A binder for this DUF1905 domain-containing protein from Pseudovibrio faces a mixed chemical problem. The site combines aromatic side chains on β-strands with polar loops and charged residues, so a partner has to cover greasy surface without stranding polar groups away from water.

The target sequence was: MLDESFSFKASIWLTRNSQAAWHFISVPQDYADQIKFMTGSLSNGWGSVPVMVTIGKSCWQTSIFPDKRSGSYILPVKASIRKAEKLGEGDEAVVKMSLQLNV

The starting binder, a nanobody, was: QVQLQESGGGLVQPGGSLRLSCAASGSIVGGLIVGWYRQPPGKQREWVATILINGETSYADSVKGRFAISRDNAKNTVYLQMNDLKPEDTAVYYCNAWSPVGESWGQGTQVTVSS

Co-folded model of the target and the binder:
């Protein structure tokens, strides 16, 4: 239970304001609930979680962030990864993600 | 590359208030995900508060109702208003920012709440 890796398919979505455009993937709700439990977020407040992510041939370290509207986490997909994997808004990605709780 | 500088820390009595500032350069704070973290003496760094680019805020349960995160794009600064401070709020406070290209940390500012 303590060394959880998560694998799922999800579509990339875009949000923007006048300052920046961000590409995100939403973590499926049942995995989000497991992550909240494993990180103590139910008792210690709901914060970001460091993760190691694999999409296609790319593997990189980032964080997932709380999204209060959905009750889940959102995973940013930076431009270098999108270029390497030829991904954009609306594209589906297979995501492998592992929590980095000792980093 | 985003650079961050915290300020506003200090010594305060229980029940007092401080406002921490996180001044950014290299990007506008309205396009960043900005958070405050703290490291109490002898403990691991813990999350305090976050503001997303859409302005949505979230807080650790231990500070909810006492702390408020906000940002000012004109000053390119994110604030942590800390009210009703308690001895357990004593820590080095760090701001952290994520841009679309990566993460940056400030160097930290000490907050000491002494009874």

Residues are numbered sequentially along each chain, not by an antibody scheme. Nothing was tested at the bench: all structures and binding effects came from a model. Each variant was compared with the parent sequence, the best design up to that point. Initially this was the starting nanobody, which could not be placed on the target with confidence.

## Tyrosine at position 30

The Gly30→Tyr variant showed poorer predicted binding. This CDR1 mutation put a large aromatic ring where there had been no side chain. Neither version had a reliable placement on the target, so contacts could not explain the decline. Gly30 stayed.

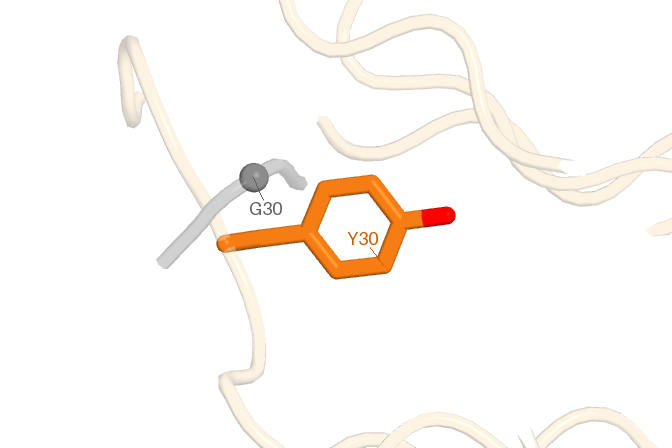
Gly30→Tyr, with the old binder laid onto the new pose and no target residue near enough to draw; close-ups show the old side chain in gray, the new in orange and target residues in blue. In every panel, a dashed line is a polar contact in that particular model; only those that persist from model to model count as bonds in the text.

## Leucine at position 30

Incorporating Gly30→Leu reduced predicted affinity. The binding mode was again uncertain. Leucine, like tyrosine, adds hydrophobic bulk and limits backbone freedom, but whether either mattered here was unclear. The mutation was dropped.

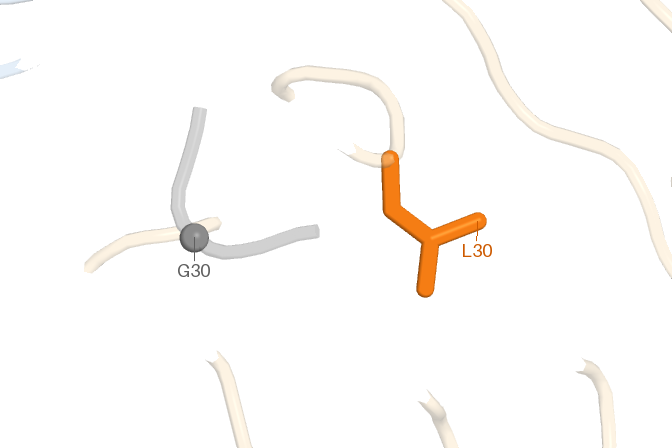
Gly30→Leu, with the old binder laid onto the new pose and no target residue within drawing range.

## Threonine at position 33

When it came to Ile33→Thr, modelled binding got worse. Threonine kept the branched shape of this CDR1 residue but was smaller and more polar. Lost hydrophobic surface was a possible cause, though neither design docked convincingly enough to tell. Ile33 was retained.

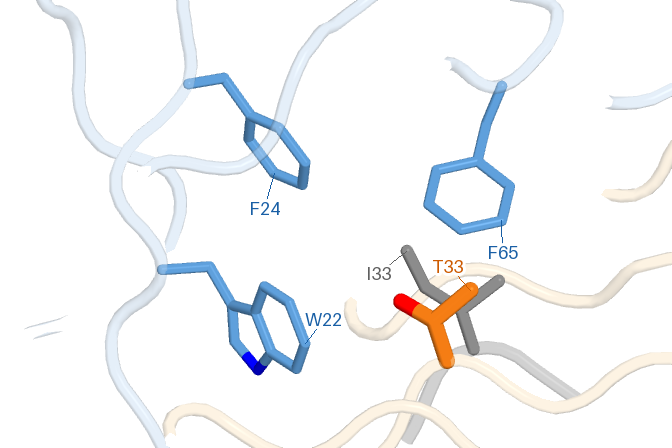
Ile33→Thr, shown with the target's Trp22, Phe24 and Phe65.

## Serine at position 28

With Ile28→Ser swapped in, the nanobody ended up a stronger binder in the model. Its placement had been unresolved with isoleucine, but now Ser28 in CDR1 rested against the target's Gln19. A small hydroxyl-bearing side chain plausibly suited that polar amide better than a hydrocarbon did. This variant became the parent sequence.

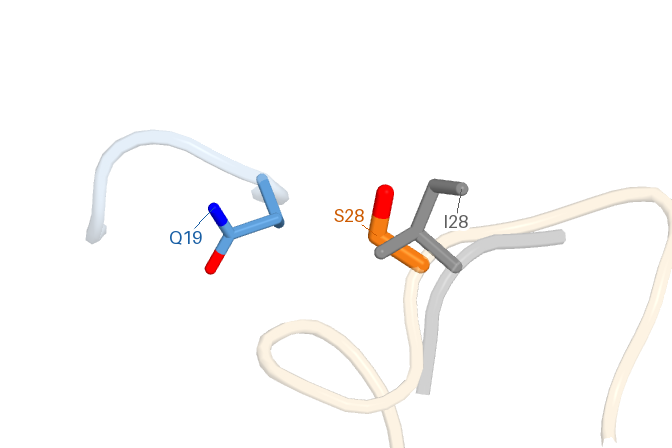
Ile28→Ser, shown with the target's Gln19.

## Isoleucine at position 57

Thr57→Ile brought no real change in predicted binding from the parent sequence. In CDR2, Thr57 had made a backbone hydrogen bond to the target's Lys68, whereas isoleucine only grazed that residue. The tie suggested that the bond contributed little, or that its loss was offset. Thr57 stayed.

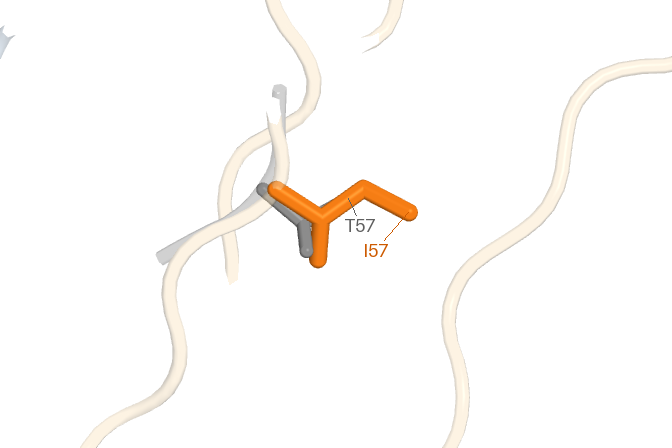
Thr57→Ile, with no target residue close enough to be drawn.

## Phenylalanine at position 100

Pro100→Phe, compared with the parent sequence, produced much looser computed binding. Pro100 in CDR3 had lain against the target's Trp22, and with phenylalanine the model no longer settled on a binding mode. Proline stiffens a loop and fits neatly against aromatic rings, and a larger, more mobile residue may have spoiled both features. Proline was kept.

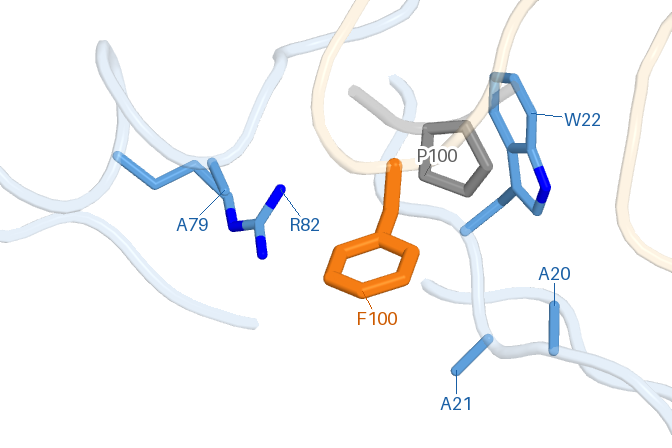
Pro100→Phe, shown with the target's Ala20, Ala21, Trp22, Ala79 and Arg82.

## Aspartate at position 58

The Ser58→Asp variant showed far poorer predicted binding. Ser58 in CDR2 had lightly brushed the target's Pro66 and Lys68, while the aspartate variant lacked a dependable placement. A nearby lysine might seem to invite an acid, but shedding water from a carboxylate beside the nonpolar proline may have cost more than it returned. The mutation was discarded.

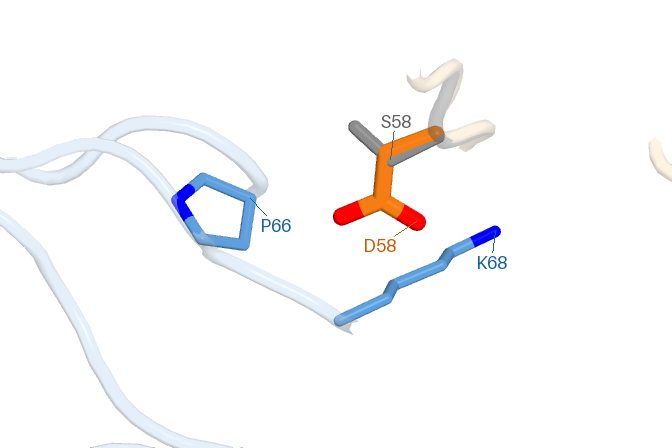
Ser58→Asp, with the variant laid onto the earlier design's pose beside the target's Pro66 and Lys68.

## Histidine at position 98

Incorporating Trp98→His greatly boosted predicted affinity. In CDR3, tryptophan had contacted the target's Thr62, Ser63 and Phe65, whereas histidine sat against Trp22 and Phe65.

Other parts of the interface shifted too. The binder's Thr50 replaced its Tyr37 as hydrogen-bond partner to the target's Ser48, while the binder's Gln44 and Pro100 gained contact with the target's Asn102 and Ala20, respectively. The smaller ring may have let the whole face seat better while preserving aromatic contact. This variant became the parent sequence.

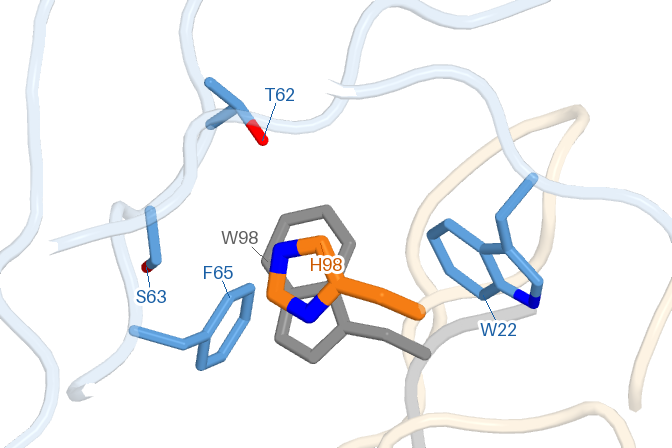
Trp98→His, shown with the target's Trp22, Thr62, Ser63 and Phe65.

## Alanine at position 32

As for Leu32→Ala, modelled binding got much worse. Both residues made only glancing contact with the target's Trp22, so direct contacts did not explain the drop. Elsewhere, the binder's Asp61 lost a main-chain hydrogen bond with the target's Asn44, while its Gln44 and Glu46 met the target's Val103 and Asn44, respectively. Leucine may have been supporting the shape of CDR1, and it was retained.

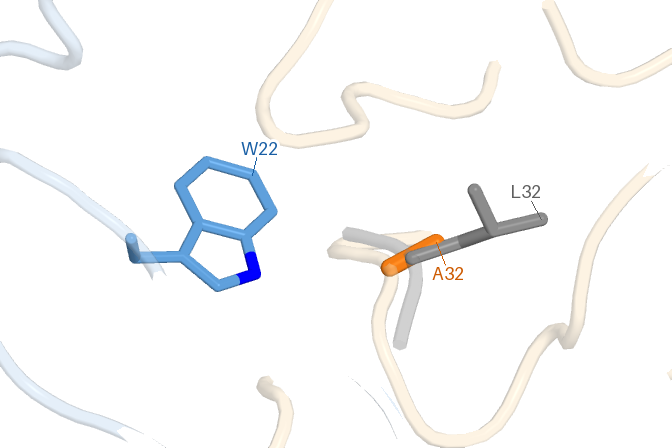
Leu32→Ala, shown with the target's Trp22.

## Serine at position 52

Swapping in Leu52→Ser left a much weaker binder in the prediction. Leu52 in CDR2 had pressed against the target's Phe65, but serine held no lasting contact. The hydrogen bond to the target's Ser48 also passed from the binder's Thr50 back to Tyr37. A short polar side chain probably left the phenyl ring poorly covered. Leu52 stayed.

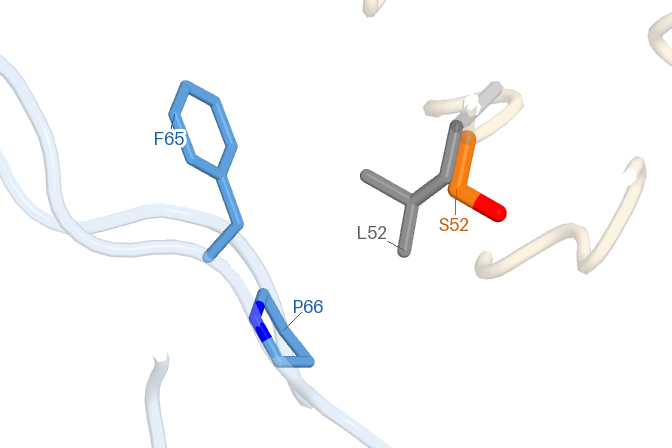
Leu52→Ser, shown with the target's Phe65 and Pro66.

## Glutamate at position 54

Asn54→Glu was a large regression from the parent sequence in predicted binding. Asn54 in CDR2 had no persistent target partner, and glutamate only skimmed the target's Thr15, Arg16 and Asn17, without a salt bridge. The binder's Thr50 gained contact with the target's Phe65, but its Ser62 lost a hydrogen bond to the target's Asn44. An unpaired charge or an altered loop may have been responsible. Asn54 was kept.

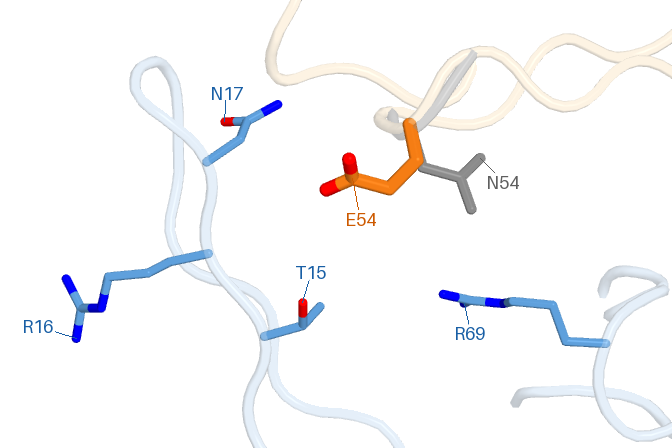
Asn54→Glu, shown with the target's Thr15, Arg16, Asn17 and Arg69.

## Valine at position 58

Ser58→Val, compared with the parent sequence, produced tighter computed binding. Serine had been at the fringe of the target's Trp46, Pro66 and Lys68, whereas valine nestled against Pro66. The binder's Trp47 gained a backbone hydrogen bond to the target's Asn44, and its Glu56 no longer lay close to the target's like-charged Asp67.

Together with the aspartate result, this suggested that position 58 preferred a small hydrophobic group to meet the proline ring. This variant became the parent sequence.

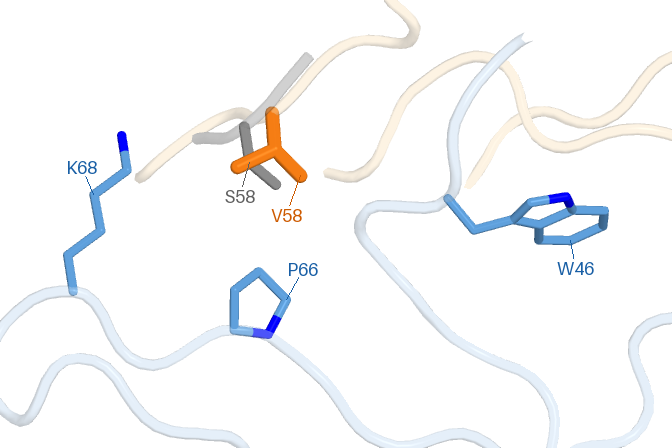
Ser58→Val, shown with the target's Trp46, Pro66 and Lys68.

## Leucine at position 53

The Ile53→Leu variant showed essentially unchanged predicted binding. Ile53 in CDR2 had leaned on the target's Trp22, and leucine reached Phe24 as well. Either isomer apparently supplied suitable hydrophobic cover, and the extra contact brought no clear benefit. Ile53 stayed.

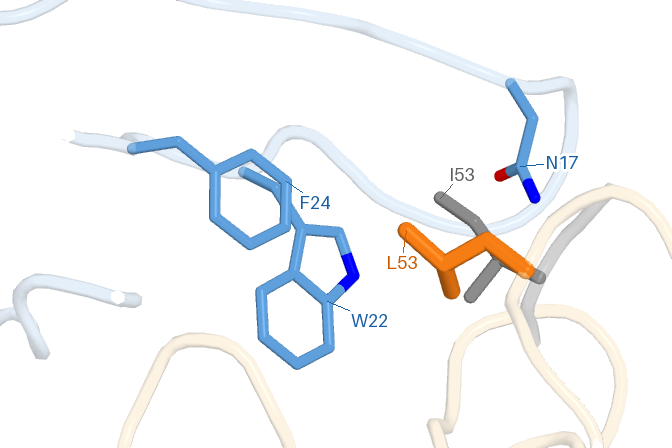
Ile53→Leu, shown with the target's Asn17, Trp22 and Phe24.

## Glutamine at position 30

Incorporating Gly30→Gln did not appreciably alter predicted affinity. The backbone hydrogen bond to the target's Asn17 survived, and the new side chain lay along the target's Gln19. Position 30 could therefore accept a side chain, perhaps more readily a polar one, although tyrosine and leucine had been tried in a different parent sequence. Gly30 was retained.

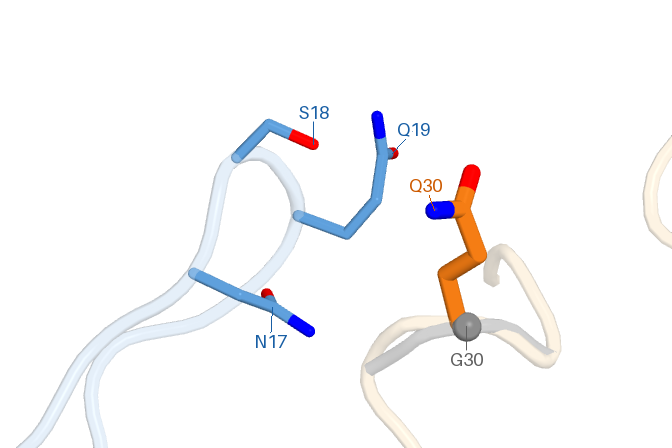
Gly30→Gln, shown with the target's Asn17, Ser18 and Gln19.

## Asparagine at position 28

When it came to Ser28→Asn, modelled binding stayed about where it was. Both side chains sat against the target's Gln19 and hydrogen-bonded to it. This supported the inference that a small polar residue suited the position better than the original isoleucine. Ser28 stayed.

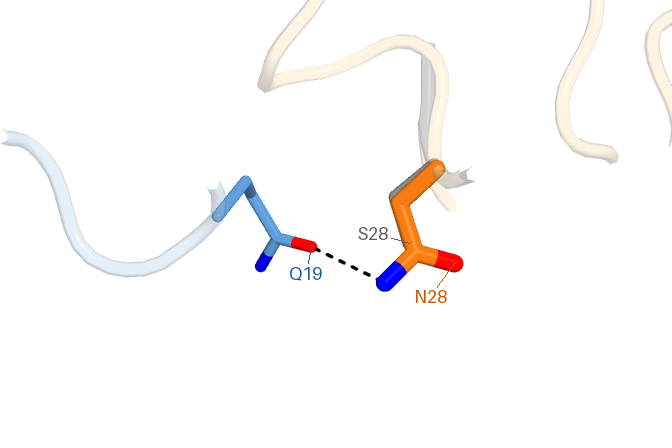
Ser28→Asn, shown with the target's Gln19.

## Glutamine at position 98

With His98→Gln swapped in, the nanobody ended up a far weaker predicted binder. In this parent sequence, histidine had fitted against the target's Thr62, Ser63 and Phe65, but glutamine left the complex poorly defined. Glutamine can mimic some of histidine's hydrogen bonding, yet it is flexible and has no ring. Given the tryptophan result, a compact aromatic ring seemed to fit best. His98 was kept.

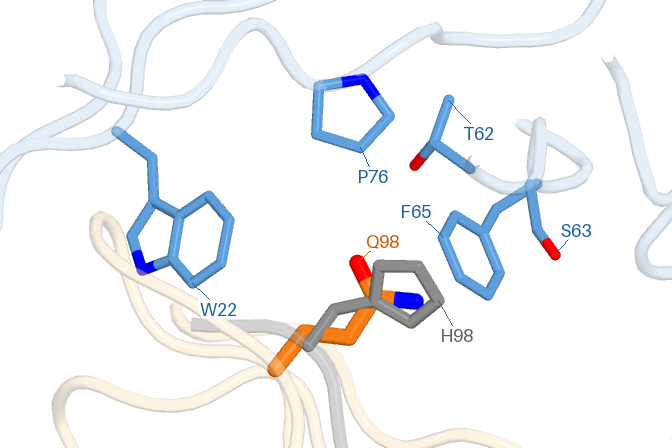
His98→Gln, shown with the target's Trp22, Thr62, Ser63, Phe65 and Pro76.

## Tyrosine at position 100

Pro100→Tyr marked a steep regression from the parent sequence in computed binding. Proline had been tucked against the target's Ala20, Ala21 and Trp22, with a main-chain hydrogen bond to Ala79. Tyrosine, like phenylalanine earlier, gave no trustworthy docking. The spot probably lacked room for a large ring, needed proline's rigidity, or both. Pro100 stayed.

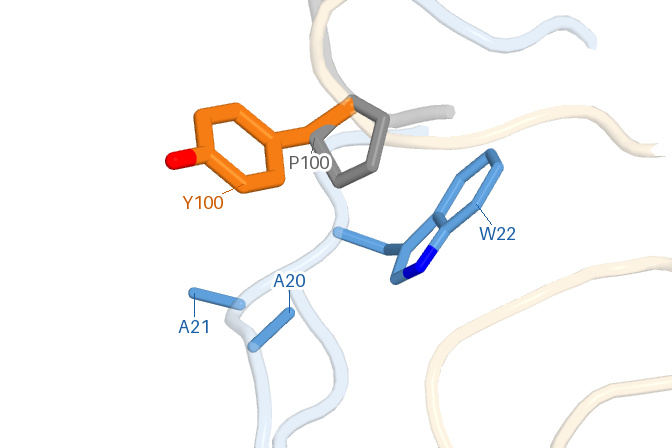
Pro100→Tyr, shown with the target's Ala20, Ala21 and Trp22.

## Isoleucine at position 31

Gly31→Ile, compared with the parent sequence, produced far looser predicted binding. Gly31 in CDR1 had formed a backbone hydrogen bond to the target's Trp22, and with isoleucine the nanobody could not be positioned reliably. A branched side chain may have blocked that close approach or disfavored the loop shape that glycine allowed. The mutation was discarded.

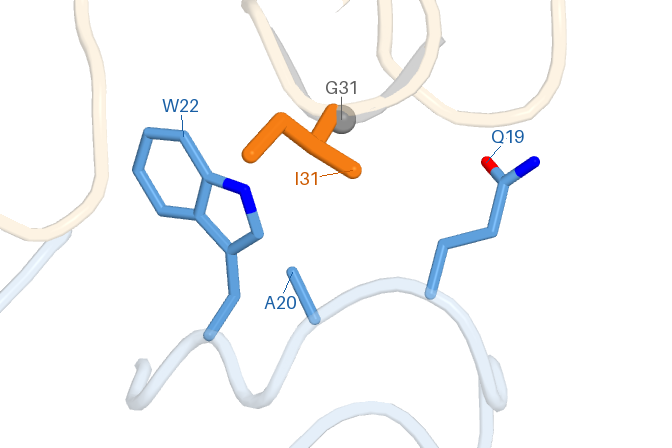
Gly31→Ile, shown with the target's Gln19, Ala20 and Trp22.

## What the predictions favored

The best design carried Ile28→Ser + Trp98→His + Ser58→Val. It had a confidently modelled interface and far better predicted binding than the starting nanobody.

Its sequence was: QVQLQESGGGLVQPGGSLRLSCAASGSSVGGLIVGWYRQPPGKQREWVATILINGETVYADSVKGRFAISRDNAKNTVYLQMNDLKPEDTAVYYCNAHSPVGESWGQGTQVTVSS

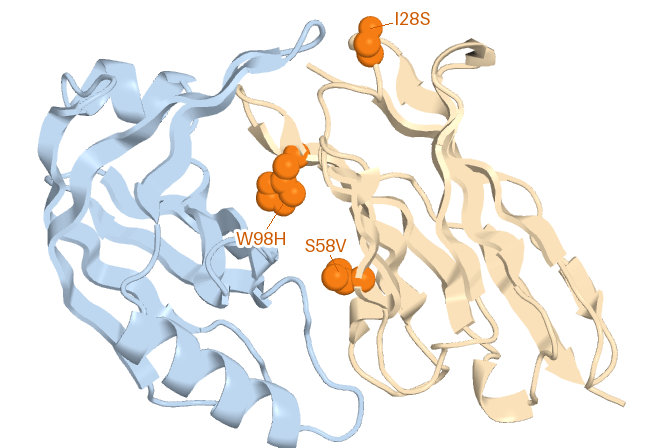
The final complex, with the target in pale blue, the binder in pale orange and side chains that differ from the start as orange spheres.

The modelled interface centered on the target's Trp22, Phe24 and Phe65, covered by the binder's Ile33, Leu52 and Ile53. The predictions favored aliphatic side chains there, with leucine an equal alternative at 53. They also favored a compact aromatic histidine at 98 beside the target's Thr62, Ser63 and Phe65, proline at 100 against Ala20 to Trp22, and glycine at 31 for its backbone bond to Trp22.

Around that core, the model preferred a small polar residue at binder position 28 for the target's Gln19, and valine at 58 for Pro66. The binder's Tyr37, Trp47, Thr50 and Ser62 engaged the target's loop from Asn44 to Ser48, though none was mutated.

The predictions argued against large aromatics at binder positions 98 and 100, a ringless amide at 98, bulk at 31, and trimming the hydrophobic residues at 32, 52 and, less certainly, 33. They also disfavored acidic side chains at 54 and 58, even with basic target residues nearby.